Client: My target is a DUF4326 domain-containing protein from Streptomyces: MSTPALPVRRKRERTEGWRKGDGVIVDRTTRDFGNPFTLDWAYTLKLAERGDRAKAHEAVVDLYRKWLAGDRTYFNDAEYDLQRDRVLDRLEELRGKDLICPCELGLACHADVLMQWANADPAETARYVTLARRRVDRSRARRGETPLQHLRDAA

The starting design is a 68-residue minibinder: SDEQLKQLAIEFLKKKNPALAEKAEEIKAVEDIEDLSTAIVDVAGISNPLEKRKILDEFEAYAKEVLG

Structure prediction before any mutation:
Amino acid sequence: MSTPALPVRRKRERTEGWRKGDGVIVDRTTRDFGNPFTLDWAYTLKLAERGDRAKAHEAVVDLYRKWLAGDRTYFNDAEYDLQRDRVLDRLEELRGKDLICPCELGLACHADVLMQWANADPAETARYVTLARRRVDRSRARRGETPLQHLRDAA
Amino acid sequence: SDEQLKQLAIEFLKKKNPALAEKAEEIKAVEDIEDLSTAIVDVAGISNPLEKRKILDEFEAYAKEVLG
Repeated sequence: MSTPALPVRRKRERTEGWRKGDGVIVDRTTRDFGNPFTLDWAYTLKLAERGDRAKAHEAVVDLYRKWLAGDRTYFNDAEYDLQRDRVLDRLEELRGKDLICPCELGLACHADVLMQWANADPAETARYVTLARRRVDRSRARRGETPLQHLRDAA
Repeated sequence: SDEQLKQLAIEFLKKKNPALAEKAEEIKAVEDIEDLSTAIVDVAGISNPLEKRKILDEFEAYAKEVLG
């Protein structure tokens, strides 16, 4: 009996006849799974020179990784707290699935972060989620904001 | 050390805005030094990304000056 193939990152194509199949689209056409950091963030924050697309991709993926882990340095609006929390609730949907984004396969992509978190051992995924929510609540408290759970209840 | 950096962040914020003196002391409760940057911008109440970058750069310069 062969082992099931591991999920991979796939490139979203715009060509006629292309189909996602069993994969999950994780770009900004979806409500939740897109990277909120556009490449402009890398340029605006001076993390990459304009024209250095590979470095810019690495920078916004690094920002995404921190944001998914609960960092609120650059996004602290309720909309983004709720988006992150919905991603955390929905990681199970991504487990074992190819993830599809427009990024060239040789460039860093936030889909790699989602794949890592979704396909980790279930106990480890649960730990990542718990730690991310705690980090969010510590930051919200420092700003005088209600706990994340209260924000979720009011949504 | 992590405790030195936290104390420097408290002093930095108090100098930058004396009205933040009590709130800046909340940085003592930061358990993970990886959260220090976020804690600084949270206490300062800054929402604009360029202003966040600016205050964090200023803190880094302050800390370098004090610690050598």

How does it sit?

Consultant: All structures and outcomes here are computed by a structural model, so they are plausible but unmeasured. The binder's third helix lies against an arginine-rich target helix. Binder D35 forms salt bridges with target R135 and R138, and binder D42 with target R142 and R143. Binder T38 and K52 meet the target loop around T73, while the fourth helix rests on target W41, T44 and L45.

Client: What about D42->T with K52->V?

Consultant: Besides its salt bridges, D42 hydrogen-bonds to target S139. K52, in the fourth helix, bonds to the backbone of target T73 but sits near positively charged R143. Predicted binding is about unchanged, so the start remains the running best. T42 and V52 keep only packing contacts; relief of charge repulsion may offset the lost bonds.

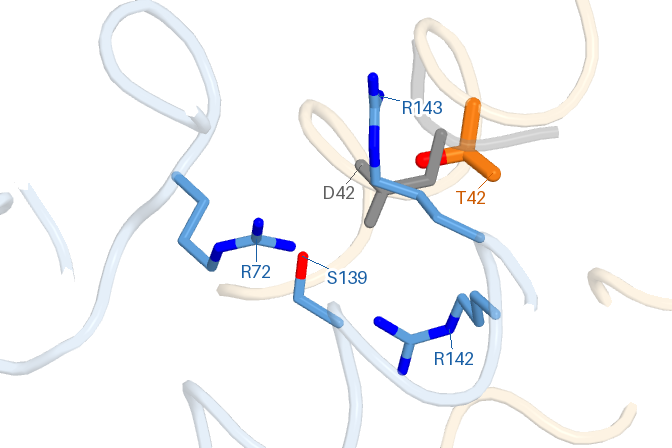
D42->T beside target S139, R142 and R143, with the old side chain gray, the new orange and target residues blue. Only one of the repeated predictions is pictured each time, with dashes for its possible hydrogen bonds; the description keeps to bonds found in a majority of the models.

Client: And D42->Y with I46->E?

Consultant: D42 pairs with the target arginines, and loop residue I46 bonds through its backbone to target R143. This variant is predicted to bind worse. Y42 merely leans on that arginine and E46 has no lasting contact, so lost polar bonds probably explain the decline.

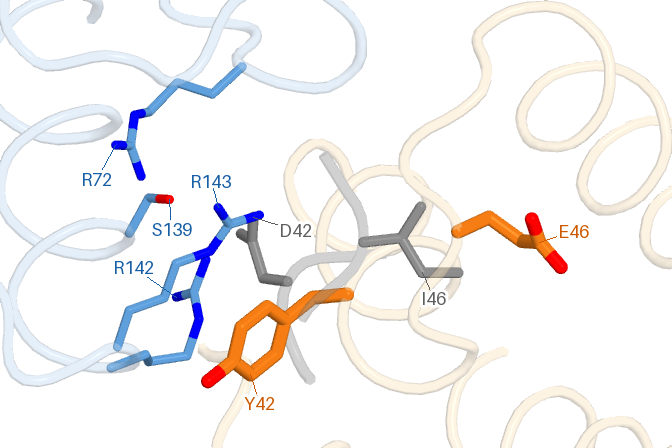
D42->Y and I46->E near target S139, R142 and R143.

Client: What does K23->T do?

Consultant: K23 reaches from the second helix to hydrogen-bond with the backbone of target R142. The calculation disfavors the substitution. Threonine loses that bond, presumably because it is too short.

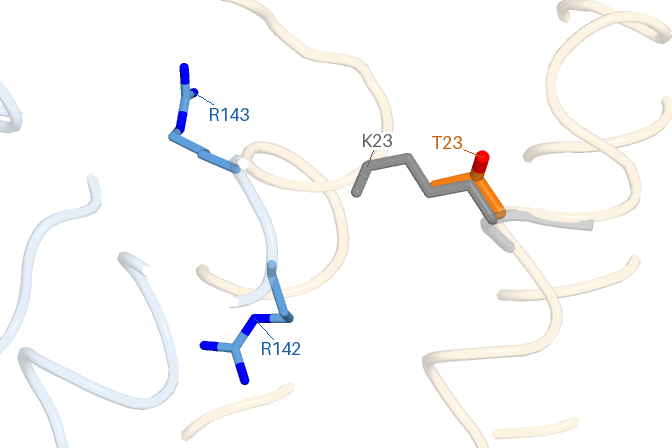
K23->T near target R142 and R143.

Client: How about E25->Q with D35->E?

Consultant: E25, in the second helix, has no regular target partner; D35 pairs with target R135 and R138. The variant is predicted to bind better and becomes the running best. Q25 stays unengaged, while E35 lies along target R135 and R138 and forms salt bridges with R138 and R142. Its longer reach may suit the cluster, though neither substitution is isolated.

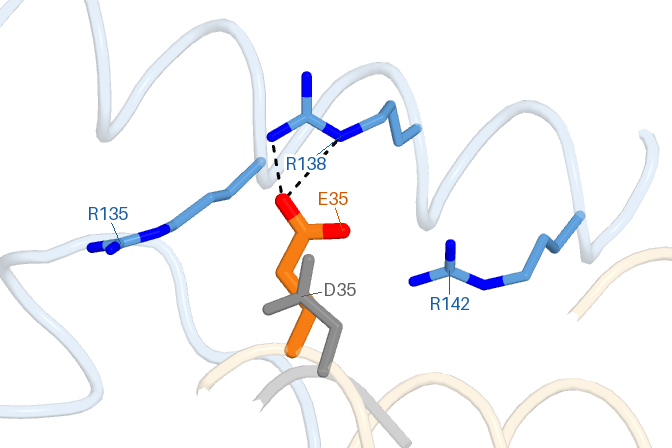
D35->E among target R135, R138 and R142.

Client: From there, E35->D with T38->K?

Consultant: E35 engages that cluster, and T38 hydrogen-bonds to target D71 and T73 while touching R72. The pair is predicted to be severely damaging. No reliable binding arrangement emerges. Since the start docks with D35, suspicion falls on the lysine, long and positive beside target R72.

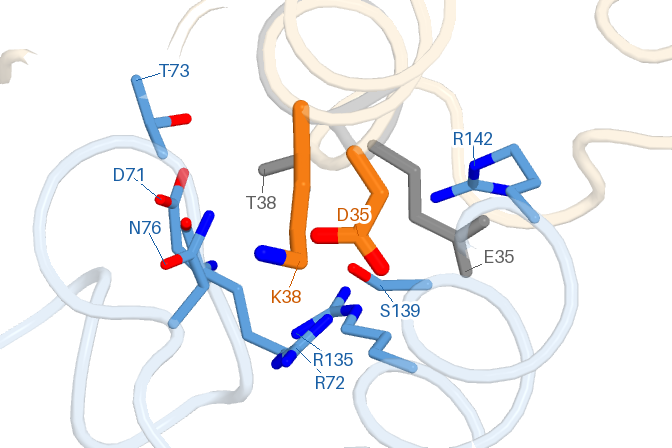
E35->D and T38->K overlaid on the earlier pose, near target D71, R72, T73 and R135.

Client: What of D42->S with L50->E?

Consultant: D42 bonds to target S139, R142 and R143; L50, in the fourth helix, grazes target T44 and L45. The calculation strongly disfavors this variant and cannot place it confidently. Lost salt bridges may contribute, but the T42 variant survives that loss, so the new glutamate may matter too.

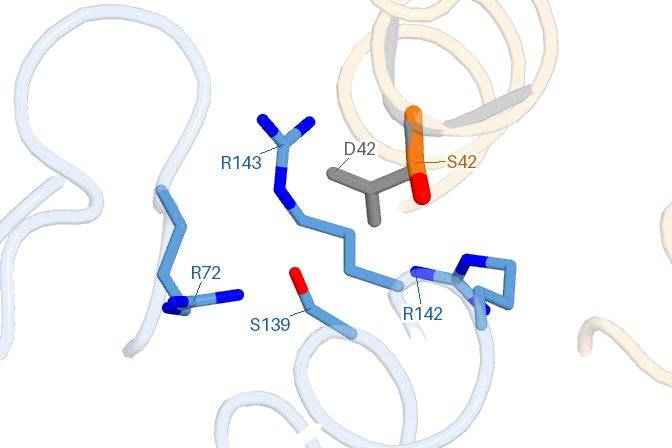
D42->S overlaid on the earlier pose, near target S139, R142 and R143.

Client: And E26->A?

Consultant: E26, in the second helix, only brushes target R142. Alanine is predicted to be tolerated, without displacing the running best. It loses the contact while bonds to target R135 and R143 appear elsewhere, suggesting this peripheral acid is dispensable.

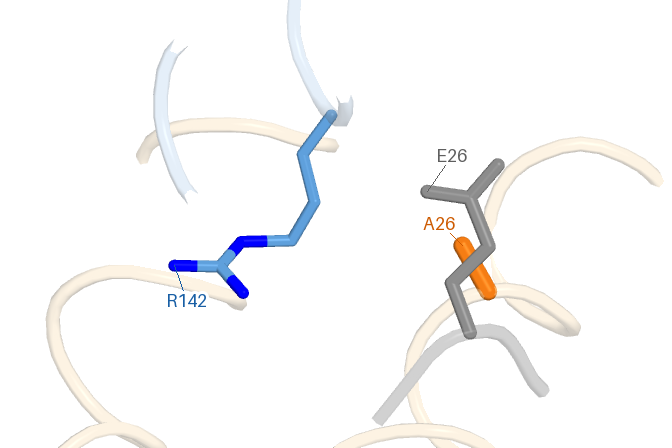
E26->A near target R142.

Client: What happens with V41->Y?

Consultant: V41, in the third helix, lightly touches target T73. The variant is predicted to bind far worse. Its placement becomes uncertain, perhaps because an aromatic ring cannot fit against the target loop.

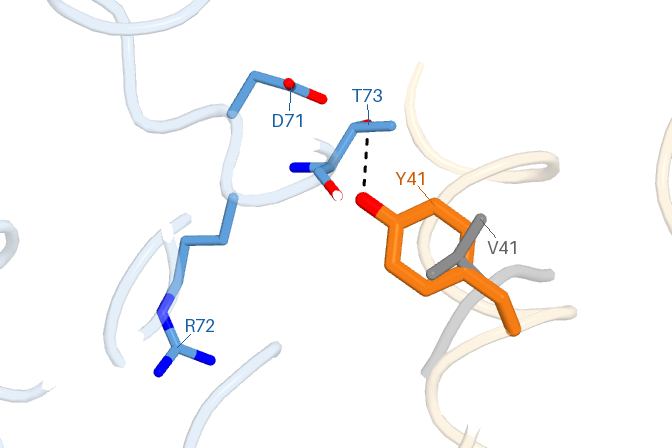
V41->Y beside target D71, R72 and T73.

Client: And E35->W with T38->K?

Consultant: E35 pairs with target R138 and R142, and T38 bonds to the target loop. This combination is heavily disfavored by the calculation, which finds no convincing complex. Removing an acid and adding a positive charge probably suits this arginine-rich surface poorly, as may the extra bulk.

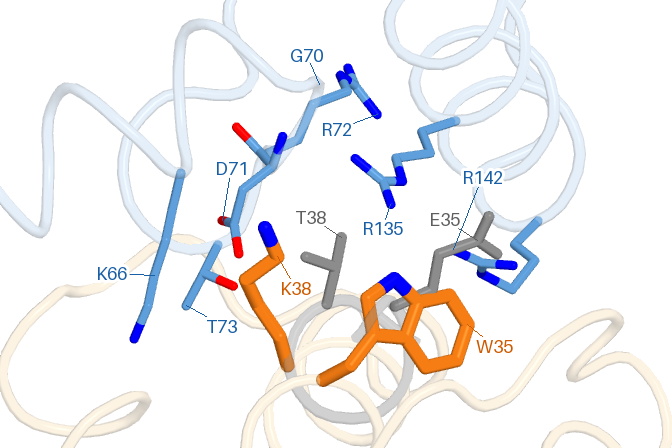
E35->W and T38->K overlaid on the earlier pose, near target D71, R72, R135 and R142.

Client: How about S47->N with L50->P?

Consultant: S47, in the loop before the fourth helix, has no stable contact, and L50 skims target T44 and L45. The variant is predicted to bind far better, and both substitutions join the running best. N47 hydrogen-bonds to target N76 and R143, while P50 grazes target T44. Binder V41 and I46 regain backbone bonds to target R143, and binder E35 gains a salt bridge to target R135. The new bonds may help, and proline may steady the start of the helix, but their shares cannot be separated.

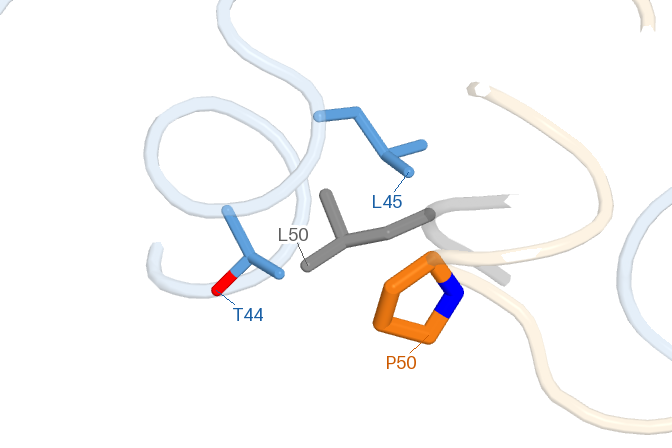
L50->P near target T44 and L45.

Client: What about E35->N with D42->Q?

Consultant: Between them, these acids pair with target R135, R138, R142 and R143. Swapping both for amides is predicted to be very damaging. The binder has no dependable placement, plausibly because neutral amides cannot replace the charge attraction.

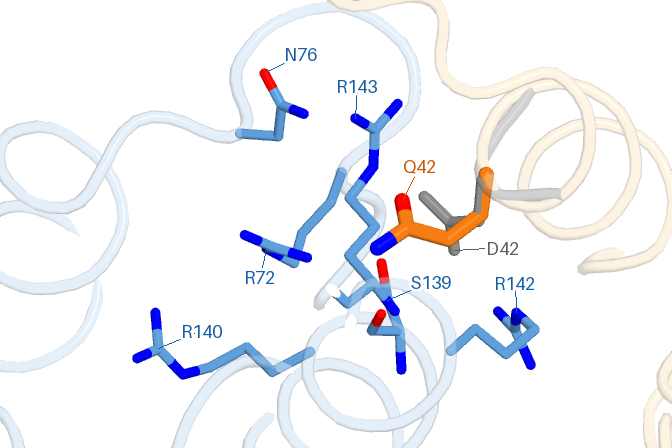
D42->Q overlaid on the earlier pose, near target S139, R142 and R143.

Client: And K23->R with P49->S?

Consultant: K23 bonds to the backbone of target R142, and P49, early in the fourth helix, rests against target W41. Predicted binding is much worse. Both contacts persist, and binder E35 even adds a salt bridge to target R142, so the contacts do not explain it. Losing proline's rigidity is one possibility.

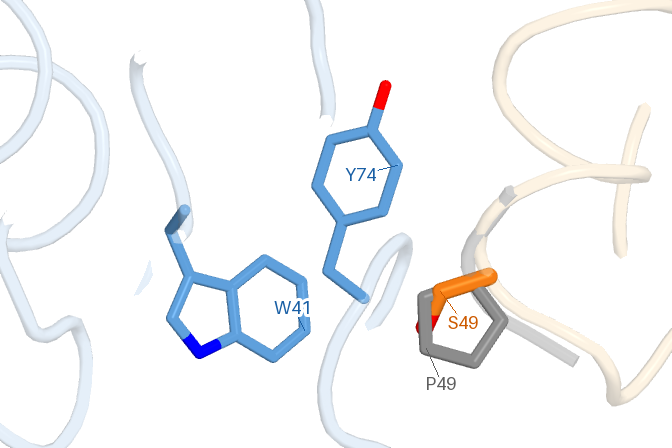
P49->S beside target W41 and Y74.

Client: What does K52->Y do?

Consultant: K52 lies against target T73 and Y74, near R143, and bonds to target N76 and the T73 backbone. The calculation strongly disfavors tyrosine. It keeps the packing and backbone bond, losing both the repulsion and the bond to target N76. The ring may be too bulky here.

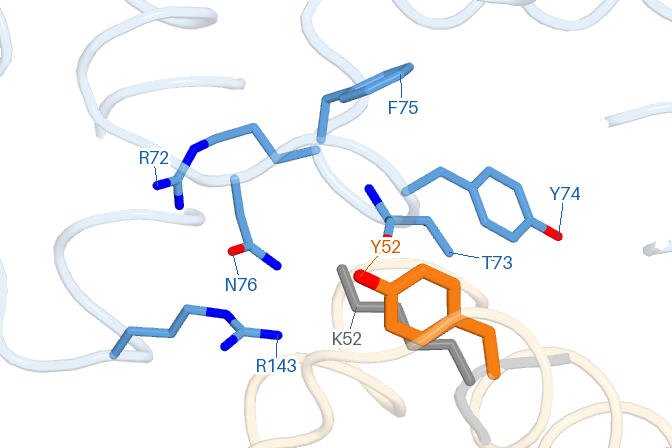
K52->Y beside target T73, Y74, N76 and R143.

Client: How about E35->S with A39->R?

Consultant: E35 pairs with target R135 and R138, and A39, a helical turn along, sits against target R142. This variant is predicted to bind far worse. S35 hardly reaches target R135, R39 puts positive charge beside target R142, and binder K23, V41 and D42 lose hydrogen bonds. Attraction seems to give way to repulsion, despite a new salt bridge from binder E31 to target R138.

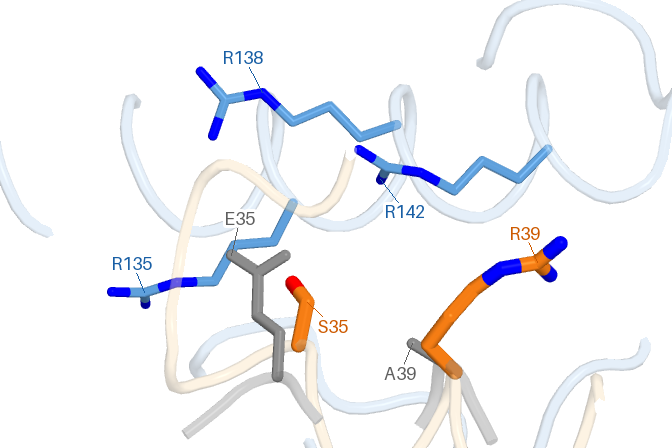
E35->S and A39->R among target R135, R138 and R142.

Client: And A39->V?

Consultant: A39 touches target R142. Valine is predicted to be neutral, so the running best keeps alanine. The contact is the same, suggesting room for a slightly larger nonpolar group but no reward.

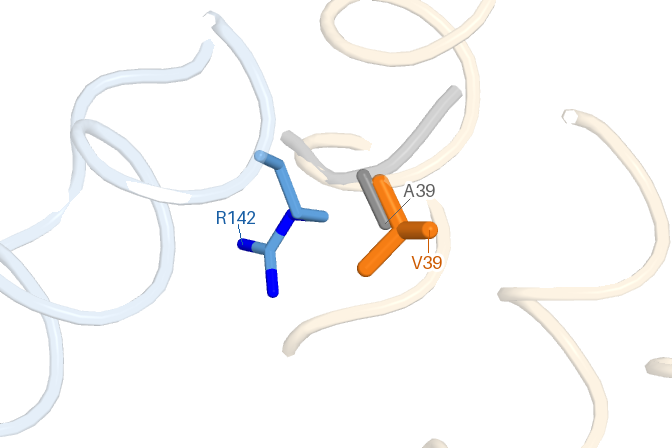
A39->V against target R142.

Client: What of K52->T?

Consultant: K52 contacts target T73, Y74 and N76, with its charge near target R143. Threonine is predicted to be advantageous and enters the running best. It keeps the packing and the bond to the target T73 backbone. Binder I46 gains a backbone bond to target N76 and binder P49 meets target Y74, though binder T38 leaves target R72. Since tyrosine also removes the charge, compact size probably matters as well.

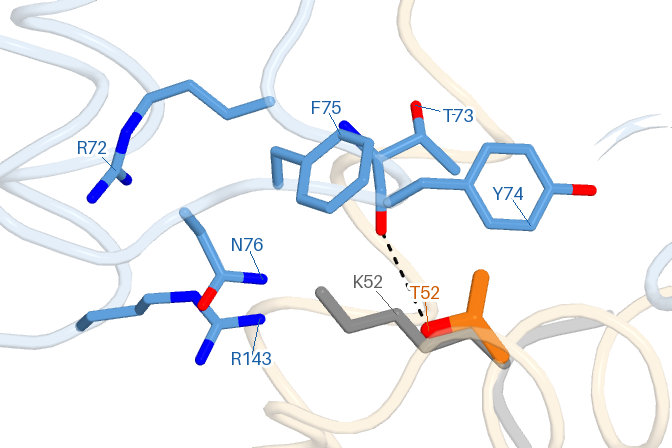
K52->T beside target T73, Y74, N76 and R143.

Client: And T38->Y with A39->E?

Consultant: T38 hydrogen-bonds to target T73, and A39 lies against target R142. The pair is predicted to be highly damaging, leaving no trustworthy pose. Glutamate complements arginine in charge, but two larger neighbors may crowd the helix away.

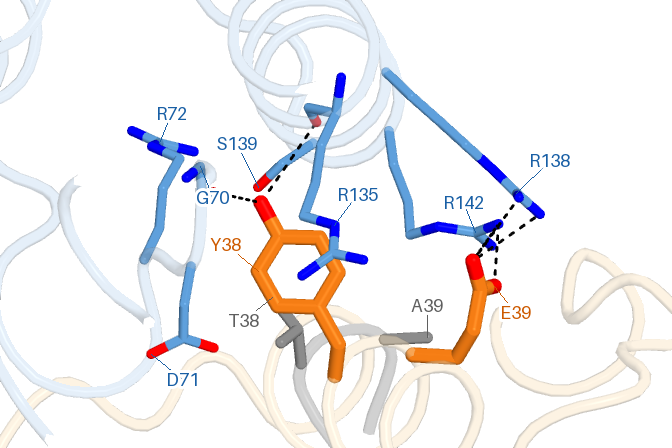
T38->Y and A39->E near target D71, R72 and R142.

Client: What about V30->D with T52->L?

Consultant: Loop residue V30 just reaches target R142, and T52 nestles against target T73 and Y74. The calculation sharply disfavors the variant, and its docking is unresolved. Aspartate might disturb the binder's loop, or leucine might fit poorly.

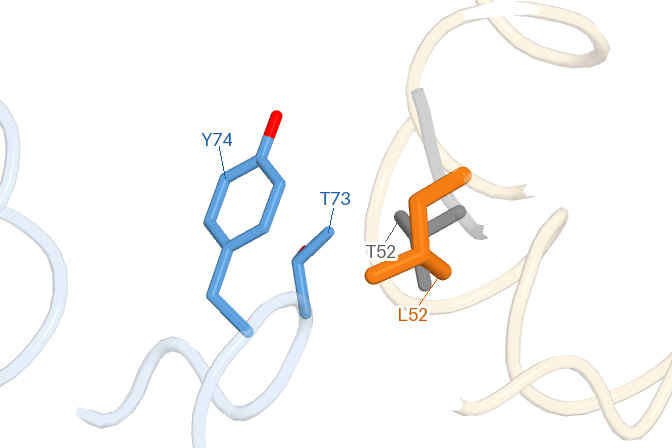
T52->L beside target T73 and Y74.

Client: And E35->Q with V41->D?

Consultant: E35 pairs with target R135 and R138, and the backbone of V41 bonds to target R143. Binding is predicted to be far worse, with no clear pose. Lost salt bridges, a charge in a nonpolar position, or both could be responsible.

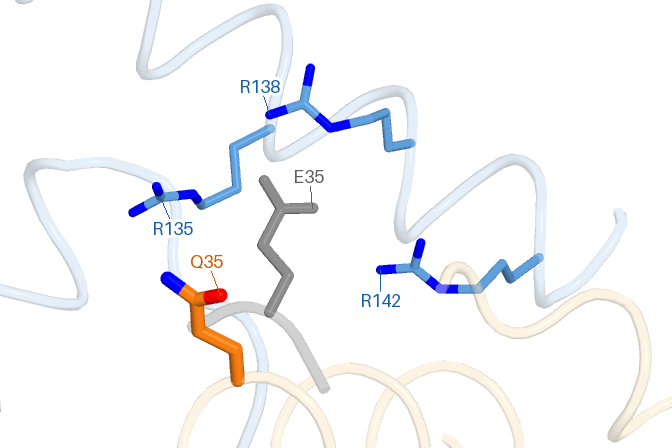
E35->Q overlaid on the earlier pose, near target R135, R138 and R142.

Client: Which design comes out best?

Consultant: The one carrying E25->Q, D35->E, S47->N, L50->P and K52->T. It has a confidently modelled interface and is predicted to bind far better than the start: SDEQLKQLAIEFLKKKNPALAEKAQEIKAVEDIEELSTAIVDVAGINNPPETRKILDEFEAYAKEVLG

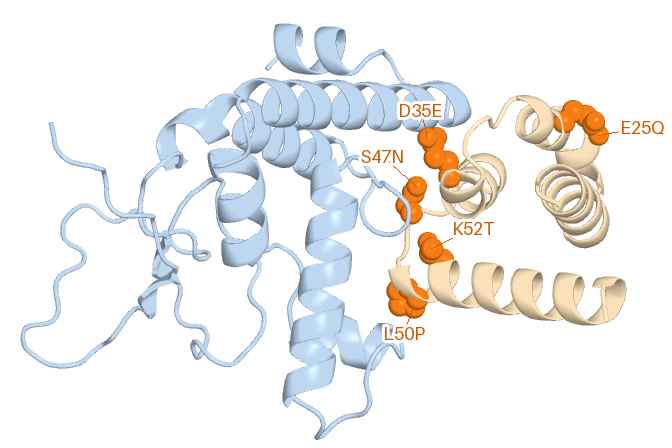
The final complex, with the target pale blue, the binder pale orange and the changed side chains as orange spheres.

Client: So what does this target want from a binder?

Consultant: The predictions favor acids facing the target's arginines, namely binder D32, E35 and D42, with a small nonpolar residue at 39 and the long K23 reaching the backbone of target R142. Against the target loop around T73, they favor compact binder side chains: T38, V41 and T52. Binder P49, P50 and R53 cover the patch around target W41 and L45, while the backbone of binder I46 bonds to target N76 and R143. Binder N47 and P50 are favored as a pair, although the asparagine's bonds do not appear in the final interface.

The predictions argue against tyrosine at binder positions 41 or 52 and against shortening K23. Less certainly, because those substitutions come in pairs, they also discourage bulk at 38, removing the acid at 35, and positive charge at 38 or 39.